Mutating a minibinder against a bacterial universal stress protein

Target, a bacterial universal stress protein: MAELATSSDEVREYAVAARQKTQGGIILVPVDFSAHSEAALLAAAGYAEAMSASLVVLHVVHDPGEMPGYYSKLIKKKRVTRIQDMAAEAFDQFMEQGIDESGGSVALKEAGRLMVRGLPVTRILEVVEHLEPMMVVMGSQGRTGLKHFVIGSKATQIVQLCPVPVTIVKTQGFKG

Starting binder, 64 residues: MFIEVEVYFFFNPKQKKKIIKFLLNFIQRLVYYLKNGKGPPKIKEYLYSFIRALFKFLLKIKKQ

Co-folded model of the target and the binder:
């Protein structure tokens, strides 16, 4: 079951526990449940198994968009709970699919599952700061309409700003 | 079945020599696992694609 960290302190606590458990270090896999992020997950699983490293799979739950006033008031309590539950269910389904596609990868079965709320680039970099992974493995974010556009804007920002090595994975033949 | 993915690797260019050494060691360990590891065949297919991309990346870096 994915864990939701709602503050920087909770991310830090998660990171301390994850770092204490690992023997071979940590590989961070940010996912948005797309085909590219599934390919990234499977690539990271192979890497983790070969290196005896642990995976932490991260999903950044976007803050709810503003509905005209009504949304903020009504959903504040319910939306946090319902969004959290829907994200957790999607995360479980994504991981089950990845485990099946992998043929039962132990690295995926034992992977840490972390959710945080906020903007993807900001939250990914904050998780990197606390978790200190050896590598980030992520998808190209699905924009492959033109031959010259290989990597999406979020992945580009992570590549530019991330203090640890970044591996970008893109599925062949994808048309987004 | 063949898994076809494109893999791109990025790192701090100021650490080029360290990264080359690191990647060579990683590729050696990954190749060893491909030959001897007991992981699922599907995972090994992704790993093969990953190793191939890393080799291409290393050749590109050394050329510079």
């Amino acid at each position: 079951m994915a864990e939701l960290a709602t503050s920087s302190d909770e991310v830090r606590e998660y990171a301390v526990a994850a770092r204490q458990k690992t023997q071979g270090g940590i590989i961070l896999v940010p996912v948005d449940f797309s085909a590219h992020s599934e390919a990234a997950l499977l690539a990271a699983a192979g890497y983790a198994e070969a290196m005896s490293a642990s995976l932490v799979v991260l999903h950044v739950v976007h803050d709810p968009g503003e509905m005209p006033g009504y949304y903020s008031k009504l959903i504040k309590k319910k939306r946090v709970t319902r969004i959290q539950d829907m994200a957790a269910e999607a995360f479980d389904q994504f991981m089950e699919q990845g485990i099946d596609e992998s043929g039962g990868s132990v690295a995926l079965k034992e992977a840490g599952r972390l959710m945080v709320r906020g903007l993807p680039v900001t939250r990914i970099l904050e998780v990197v700061e606390h978790l200190e992974p050896m590598m980030v493995v992520m998808g190209s974010q699905g924009r492959t309409g033109l031959k010259h556009f290989v990597i999406g804007s979020k992945a580009t920002q992570i590549v530019q700003l991330c203090p640890v090595p970044v591996t970008i994975v893109k599925t062949q033949g994808f048309k987004g | 079945m063949f898994i076809e993915v494109e893999v791109y690797f990025f790192f701090n260019p100021k650490q080029k020599k360290k990264i080359i050494k690191f990647l060579l060691n990683f590729i050696q360990r990954l190749v060893y696992y491909l030959k001897n590891g007991k992981g699922p065949p599907k995972i090994k297919e992704y790993l093969y694609s990953f190793i191939r991309a890393l080799f291409k990346f290393l050749l590109k870096i050394k050329k510079q």

The binder's first strand paired with the target strand running from Val166 to Gln172, while its two helices covered the target helix spanning Ala39 to Met51. All structures and binding effects here were computed, not measured.

The first candidate put phenylalanine in place of Tyr8, proline in place of Phe10 and lysine in place of Phe55. Tyr8 had touched target Val150 and Ile168, Phe10 had touched Ile151, Val159 and Ile168, and Phe55 had no steady contact. The model rated it more likely to bind, making it the best design so far. The strand apparently slid by two residues: Phe8 took over Phe10's backbone hydrogen bond to target Val166 and its contacts with Val159 and Ile168, while Pro10 settled on Pro163, Val164 and Pro165. Proline cannot donate that bond, which may have encouraged the shift.

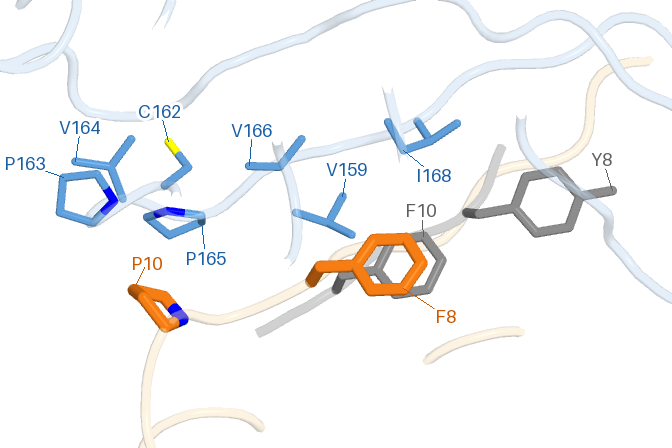
Phenylalanine in place of Tyr8 and proline in place of Phe10 near target Val159 and Pro163 to Val166, with old side chains gray, new ones orange and target residues blue. Only one of the repeated predictions is pictured each time, with dashes for its possible hydrogen bonds; the discussion ignores those that don't recur across predictions.

Next came methionine in place of Phe26, which lay against target Tyr47 and Met135. Binding became far more likely by the model, and the mutation was kept. Met26 touched target Met51 and Met135, and binder Glu6 gained a salt bridge with target Lys170. A flexible side chain perhaps fitted this hydrophobic patch better than a rigid ring.

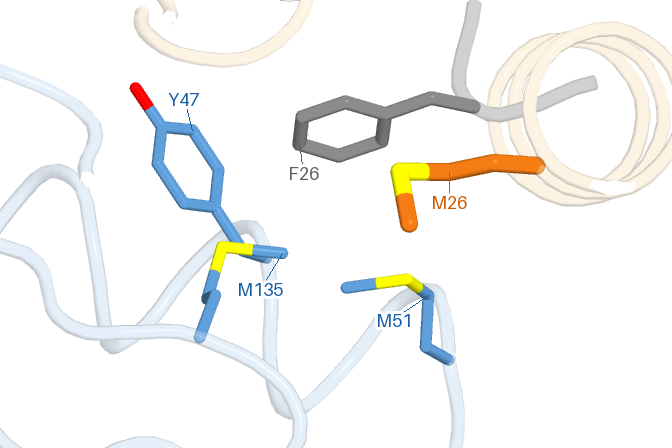
Methionine in place of Phe26, with target Tyr47, Met51 and Met135.

Another candidate combined leucine in place of Ile3, isoleucine in place of Phe9 and tyrosine in place of Phe50. Ile3 had touched target Thr171, Phe9 Pro165, and Phe50 Tyr47, Met135 and Thr167. It was predicted less likely to bind and was dropped. Leu3 moved to target Val169, Ile9 stayed on Pro165, and Tyr50 added a hydrogen bond to Thr167. Burying a hydroxyl can cost more than its bond repays, though any of the three could have been responsible.

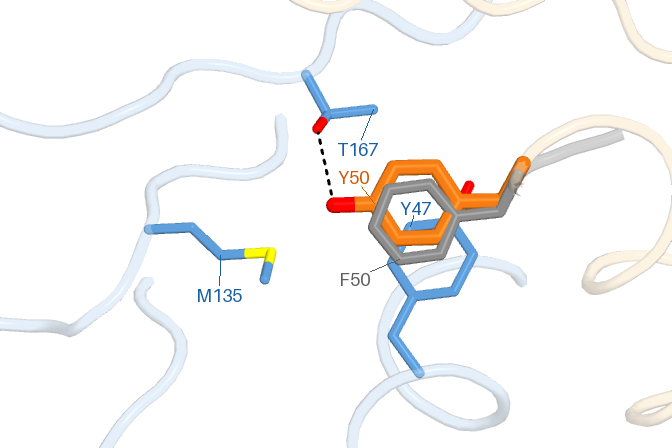
Tyrosine in place of Phe50, with target Tyr47, Met135 and Thr167.

Leucine in place of Val7, which only grazed target Val166 and Thr167, was tested alone. The model judged it far less likely to bind. Leu7 made similarly faint contact, so the contacts explain little; valine's stronger preference for strands may have mattered.

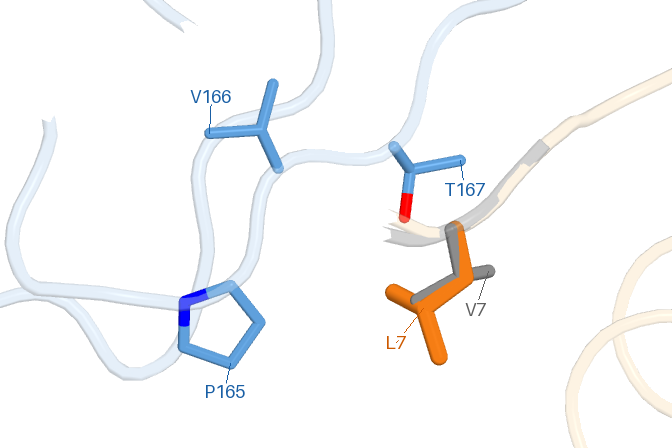
Leucine in place of Val7, with target Pro165, Val166 and Thr167.

Arginine in place of Glu6, the partner of target Lys170, came with phenylalanine in place of Tyr46, which touched target Leu42 and Ala43. This pair was far less likely to bind, by the model. Phe46 kept those neighbors, but the salt bridge vanished. Putting a positive charge beside a lysine was a plausible cause.

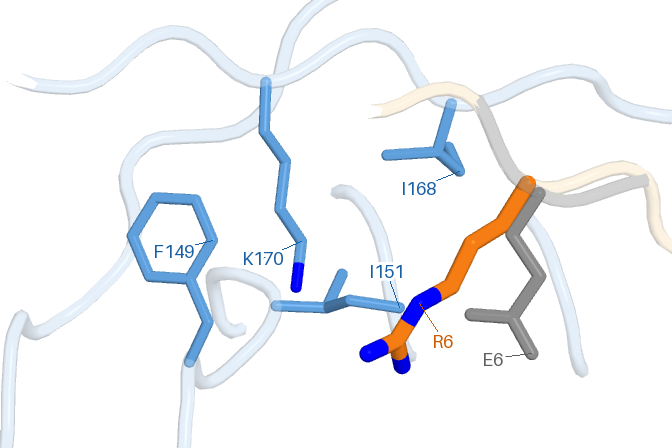
Arginine in place of Glu6, with target Phe149, Ile168 and Lys170.

Methionine in place of Phe8 replaced the ring resting on target Val159 and Ile168. The predicted likelihood of binding fell sharply. Met8 retained Val159 and the backbone bond but lost Ile168, suggesting that this patch needed a broad ring to cover it.

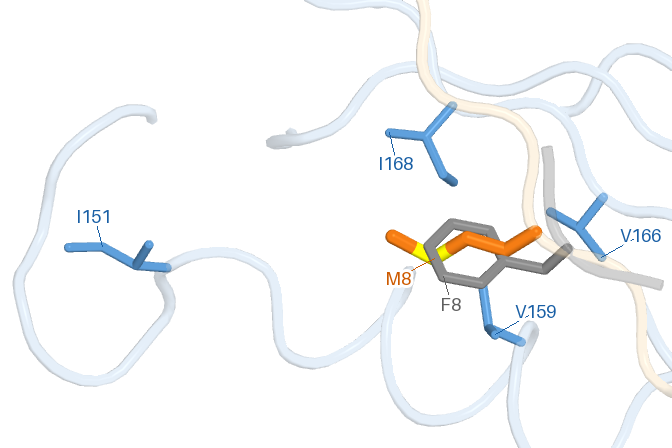
Methionine in place of Phe8, with target Ile151, Val159 and Ile168.

Arginine in place of Glu6 and phenylalanine in place of Tyr46 returned, joined by glutamate in place of Phe50, which sat on target Tyr47, Met135 and Thr167. The model found binding far less likely and could not place the binder reliably. A charge on that largely hydrophobic surface was probably costly, although the other two mutations had already fared badly together.

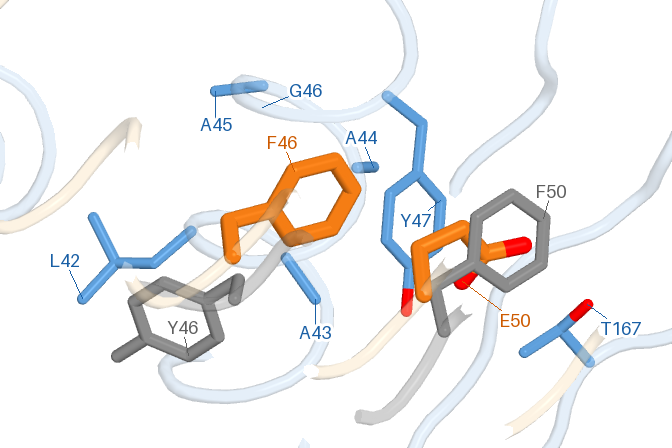
Glutamate in place of Phe50 and phenylalanine in place of Tyr46, laid onto the earlier pose, with target Leu42 to Tyr47 and Thr167.

Alanine in place of Phe50 then removed that same ring with no other mutation. This candidate was far less likely to bind in the prediction. Ala50 reached only target Tyr47, losing Met135 and Thr167, and probably left a gap between the target's helix and sheet.

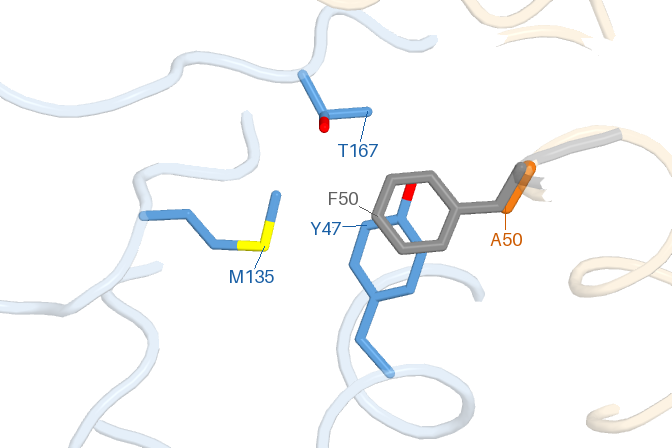
Alanine in place of Phe50, with target Tyr47, Met135 and Thr167.

Tyrosine in place of Phe9, which touched target Pro165, accompanied aspartate in place of Arg29, which lay on target Met51 and hydrogen-bonded to its backbone. By the model, binding became much less likely. Tyr9 stayed on Pro165, while Asp29 hardly reached the target. A negative charge may have suited the exposed carbonyls at this helix end poorly.

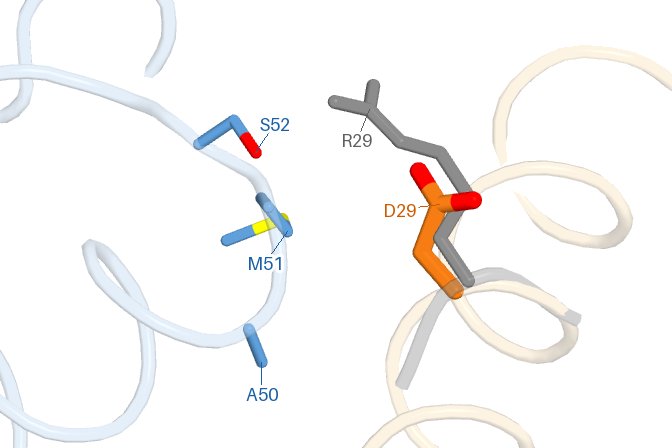
Aspartate in place of Arg29, with target Ala50, Met51 and Ser52.

The next candidate carried valine in place of Ile3, glutamine in place of Glu4 and alanine in place of Arg29. These had contacted target Thr171, Phe149 and Lys170, and Met51, respectively. It too was predicted far less likely to bind. Gln4 kept its contacts, but Val3 and Ala29 only brushed the target, and binder Glu6 lost its salt bridge. Several small losses may have added up.

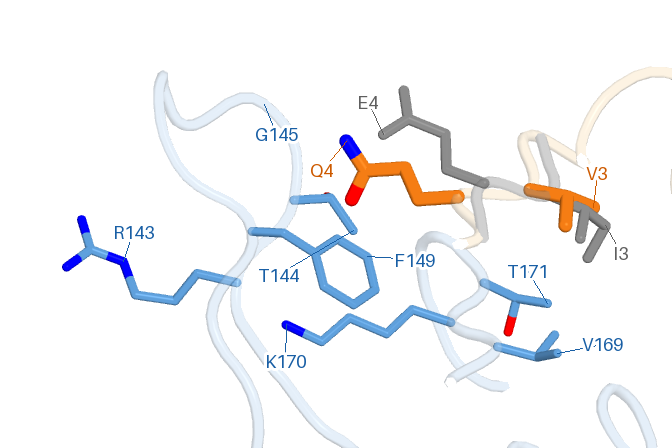
Glutamine in place of Glu4 and valine in place of Ile3, with target Phe149 and Val169 to Thr171.

Leucine in place of Phe22, which had no steady target contact, was paired with lysine in place of Arg29, the partner of target Met51. The model found this more likely to bind, and it became the best design so far. Leu22 stayed clear of the target and Lys29 merely grazed Ala50, so contacts did not explain the gain. Arginine's hydrogen bond was apparently dispensable; the retained positive charge or better packing within the binder may have counted.

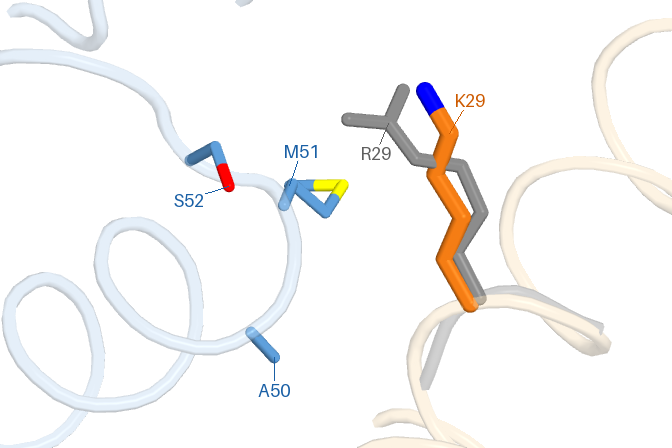
Lysine in place of Arg29, with target Ala50, Met51 and Ser52.

Glutamine in place of Met1, which touched target Thr171, left the design about as likely to bind by the model, and was not kept. Gln1 rested on target Phe174 instead, perhaps an even trade at a mobile chain end.

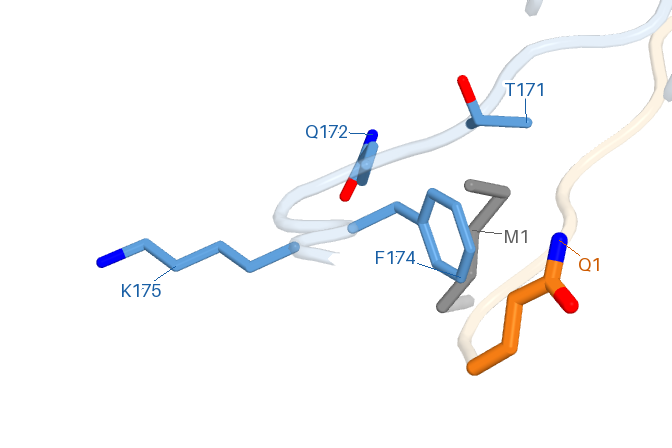
Glutamine in place of Met1, with target Thr171, Gln172 and Phe174.

Leucine in place of Val5, which sat on target Val169, came with asparagine in place of Gly39, which lightly touched target Glu49. Binding was predicted to be far less likely, and no dependable arrangement emerged. Crowding at the strand or strain in the loop could each have been the cause.

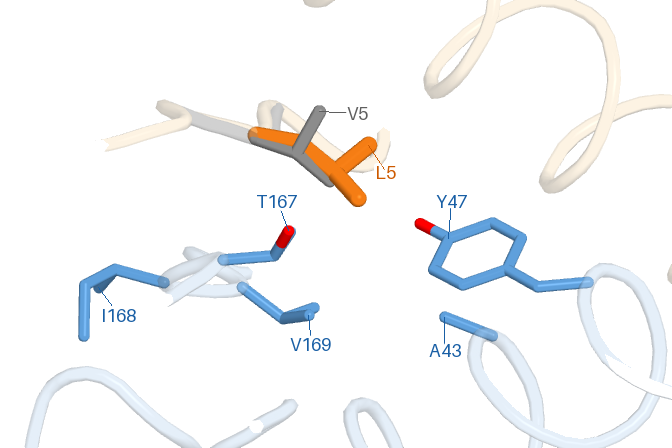
Leucine in place of Val5, with target Ala43, Tyr47 and Val169.

Another combination was valine in place of Ile3, methionine in place of Pro40 and alanine in place of Phe50. Ile3 had touched target Thr171, Pro40 Ser102, Gly103 and Ser105, and Phe50 Tyr47, Met135 and Thr167. The model made it far less likely to bind. Val3 scarcely touched the target, Met40 kept only Ser102, and Ala50 only Tyr47. Losing the ring could have been enough, given its earlier effect alone.

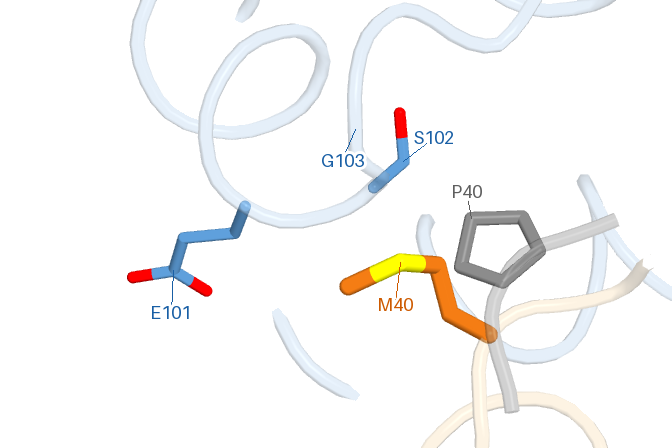
Methionine in place of Pro40, with target Glu101, Ser102 and Gly103.

Histidine in place of Phe2, which lay along target Gln172, joined leucine in place of Lys16, which had no steady contact. This candidate came out much less likely to bind in the model. His2 kept the backbone bond to Gln172 but lost the packing, possibly loosening the strand's end. Leu16 remained off the target, though it could have affected the fold.

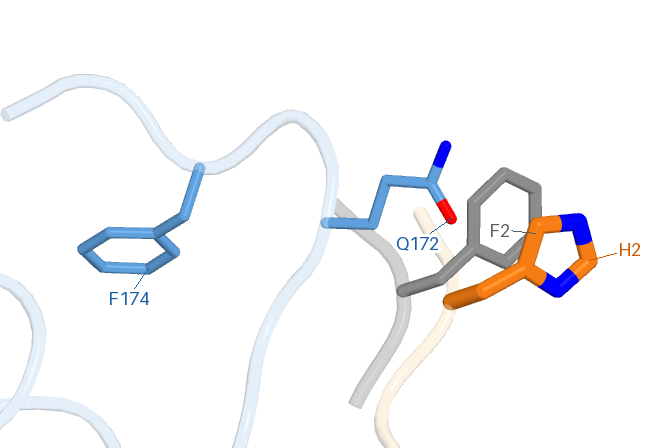
Histidine in place of Phe2, with target Gln172 and Phe174.

Glutamine in place of Met1, arginine in place of Glu6 and methionine in place of Pro40 were then combined. The originals had contacted target Thr171, Ile168, and the Ser102 loop, respectively. Predicted binding was far less likely. Gln1 lost steady contact, Arg6 kept its backbone bond and touched target Phe149, and Met40 lost Ser105. Binder Ile43 also lost target Ala45, Glu49 and Ser102, hinting that proline had helped position the second helix.

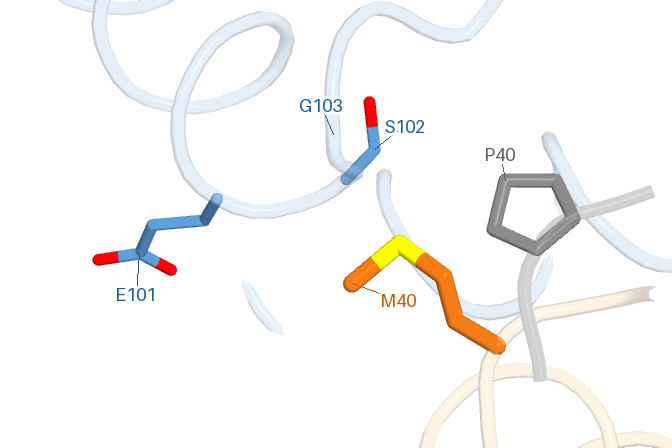
Methionine in place of Pro40, with target Glu101, Ser102 and Gly103.

The best design overall, predicted far more likely to bind than the start, carried Phe8, Pro10, Leu22, Met26, Lys29 and Lys55: MFIEVEVFFPFNPKQKKKIIKLLLNMIQKLVYYLKNGKGPPKIKEYLYSFIRALKKFLLKIKKQ

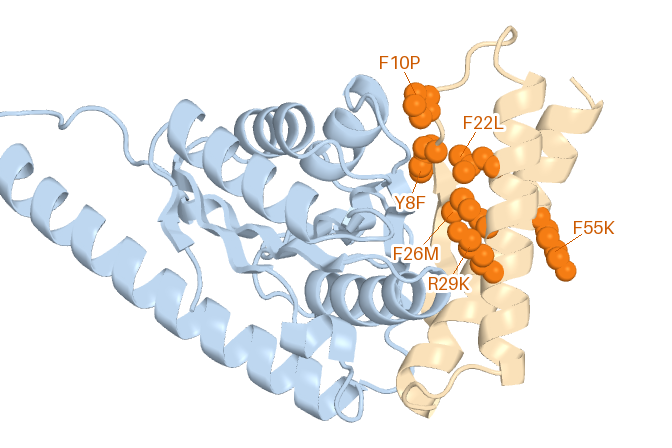
The final complex, with the target pale blue, the binder pale orange and the side chains that differ from the start as orange spheres.

For this target, the predictions favor a binder strand paired through positions 2, 4, 6 and 8 with target Gln172, Lys170, Ile168 and Val166. Single mutations support phenylalanine at binder position 8 over target Val159 and Ile168, valine at 7, flexible methionine at 26 beside target Met51, and phenylalanine at 50 against target Tyr47, Met135 and Thr167. Binder Tyr33, Ile43, Tyr46 and Leu47 cover the target helix, although none was varied alone.

With less certainty, since the mutations came in groups, the predictions favor keeping the binder's Phe2, Ile3 and Val5, prolines at 10 and 40, glutamate at 6 and a positive residue at 29. They argue against shrinking the rings at 8 and 50, leucine at 7 and, more tentatively, arginine at 6 or polar groups at 50.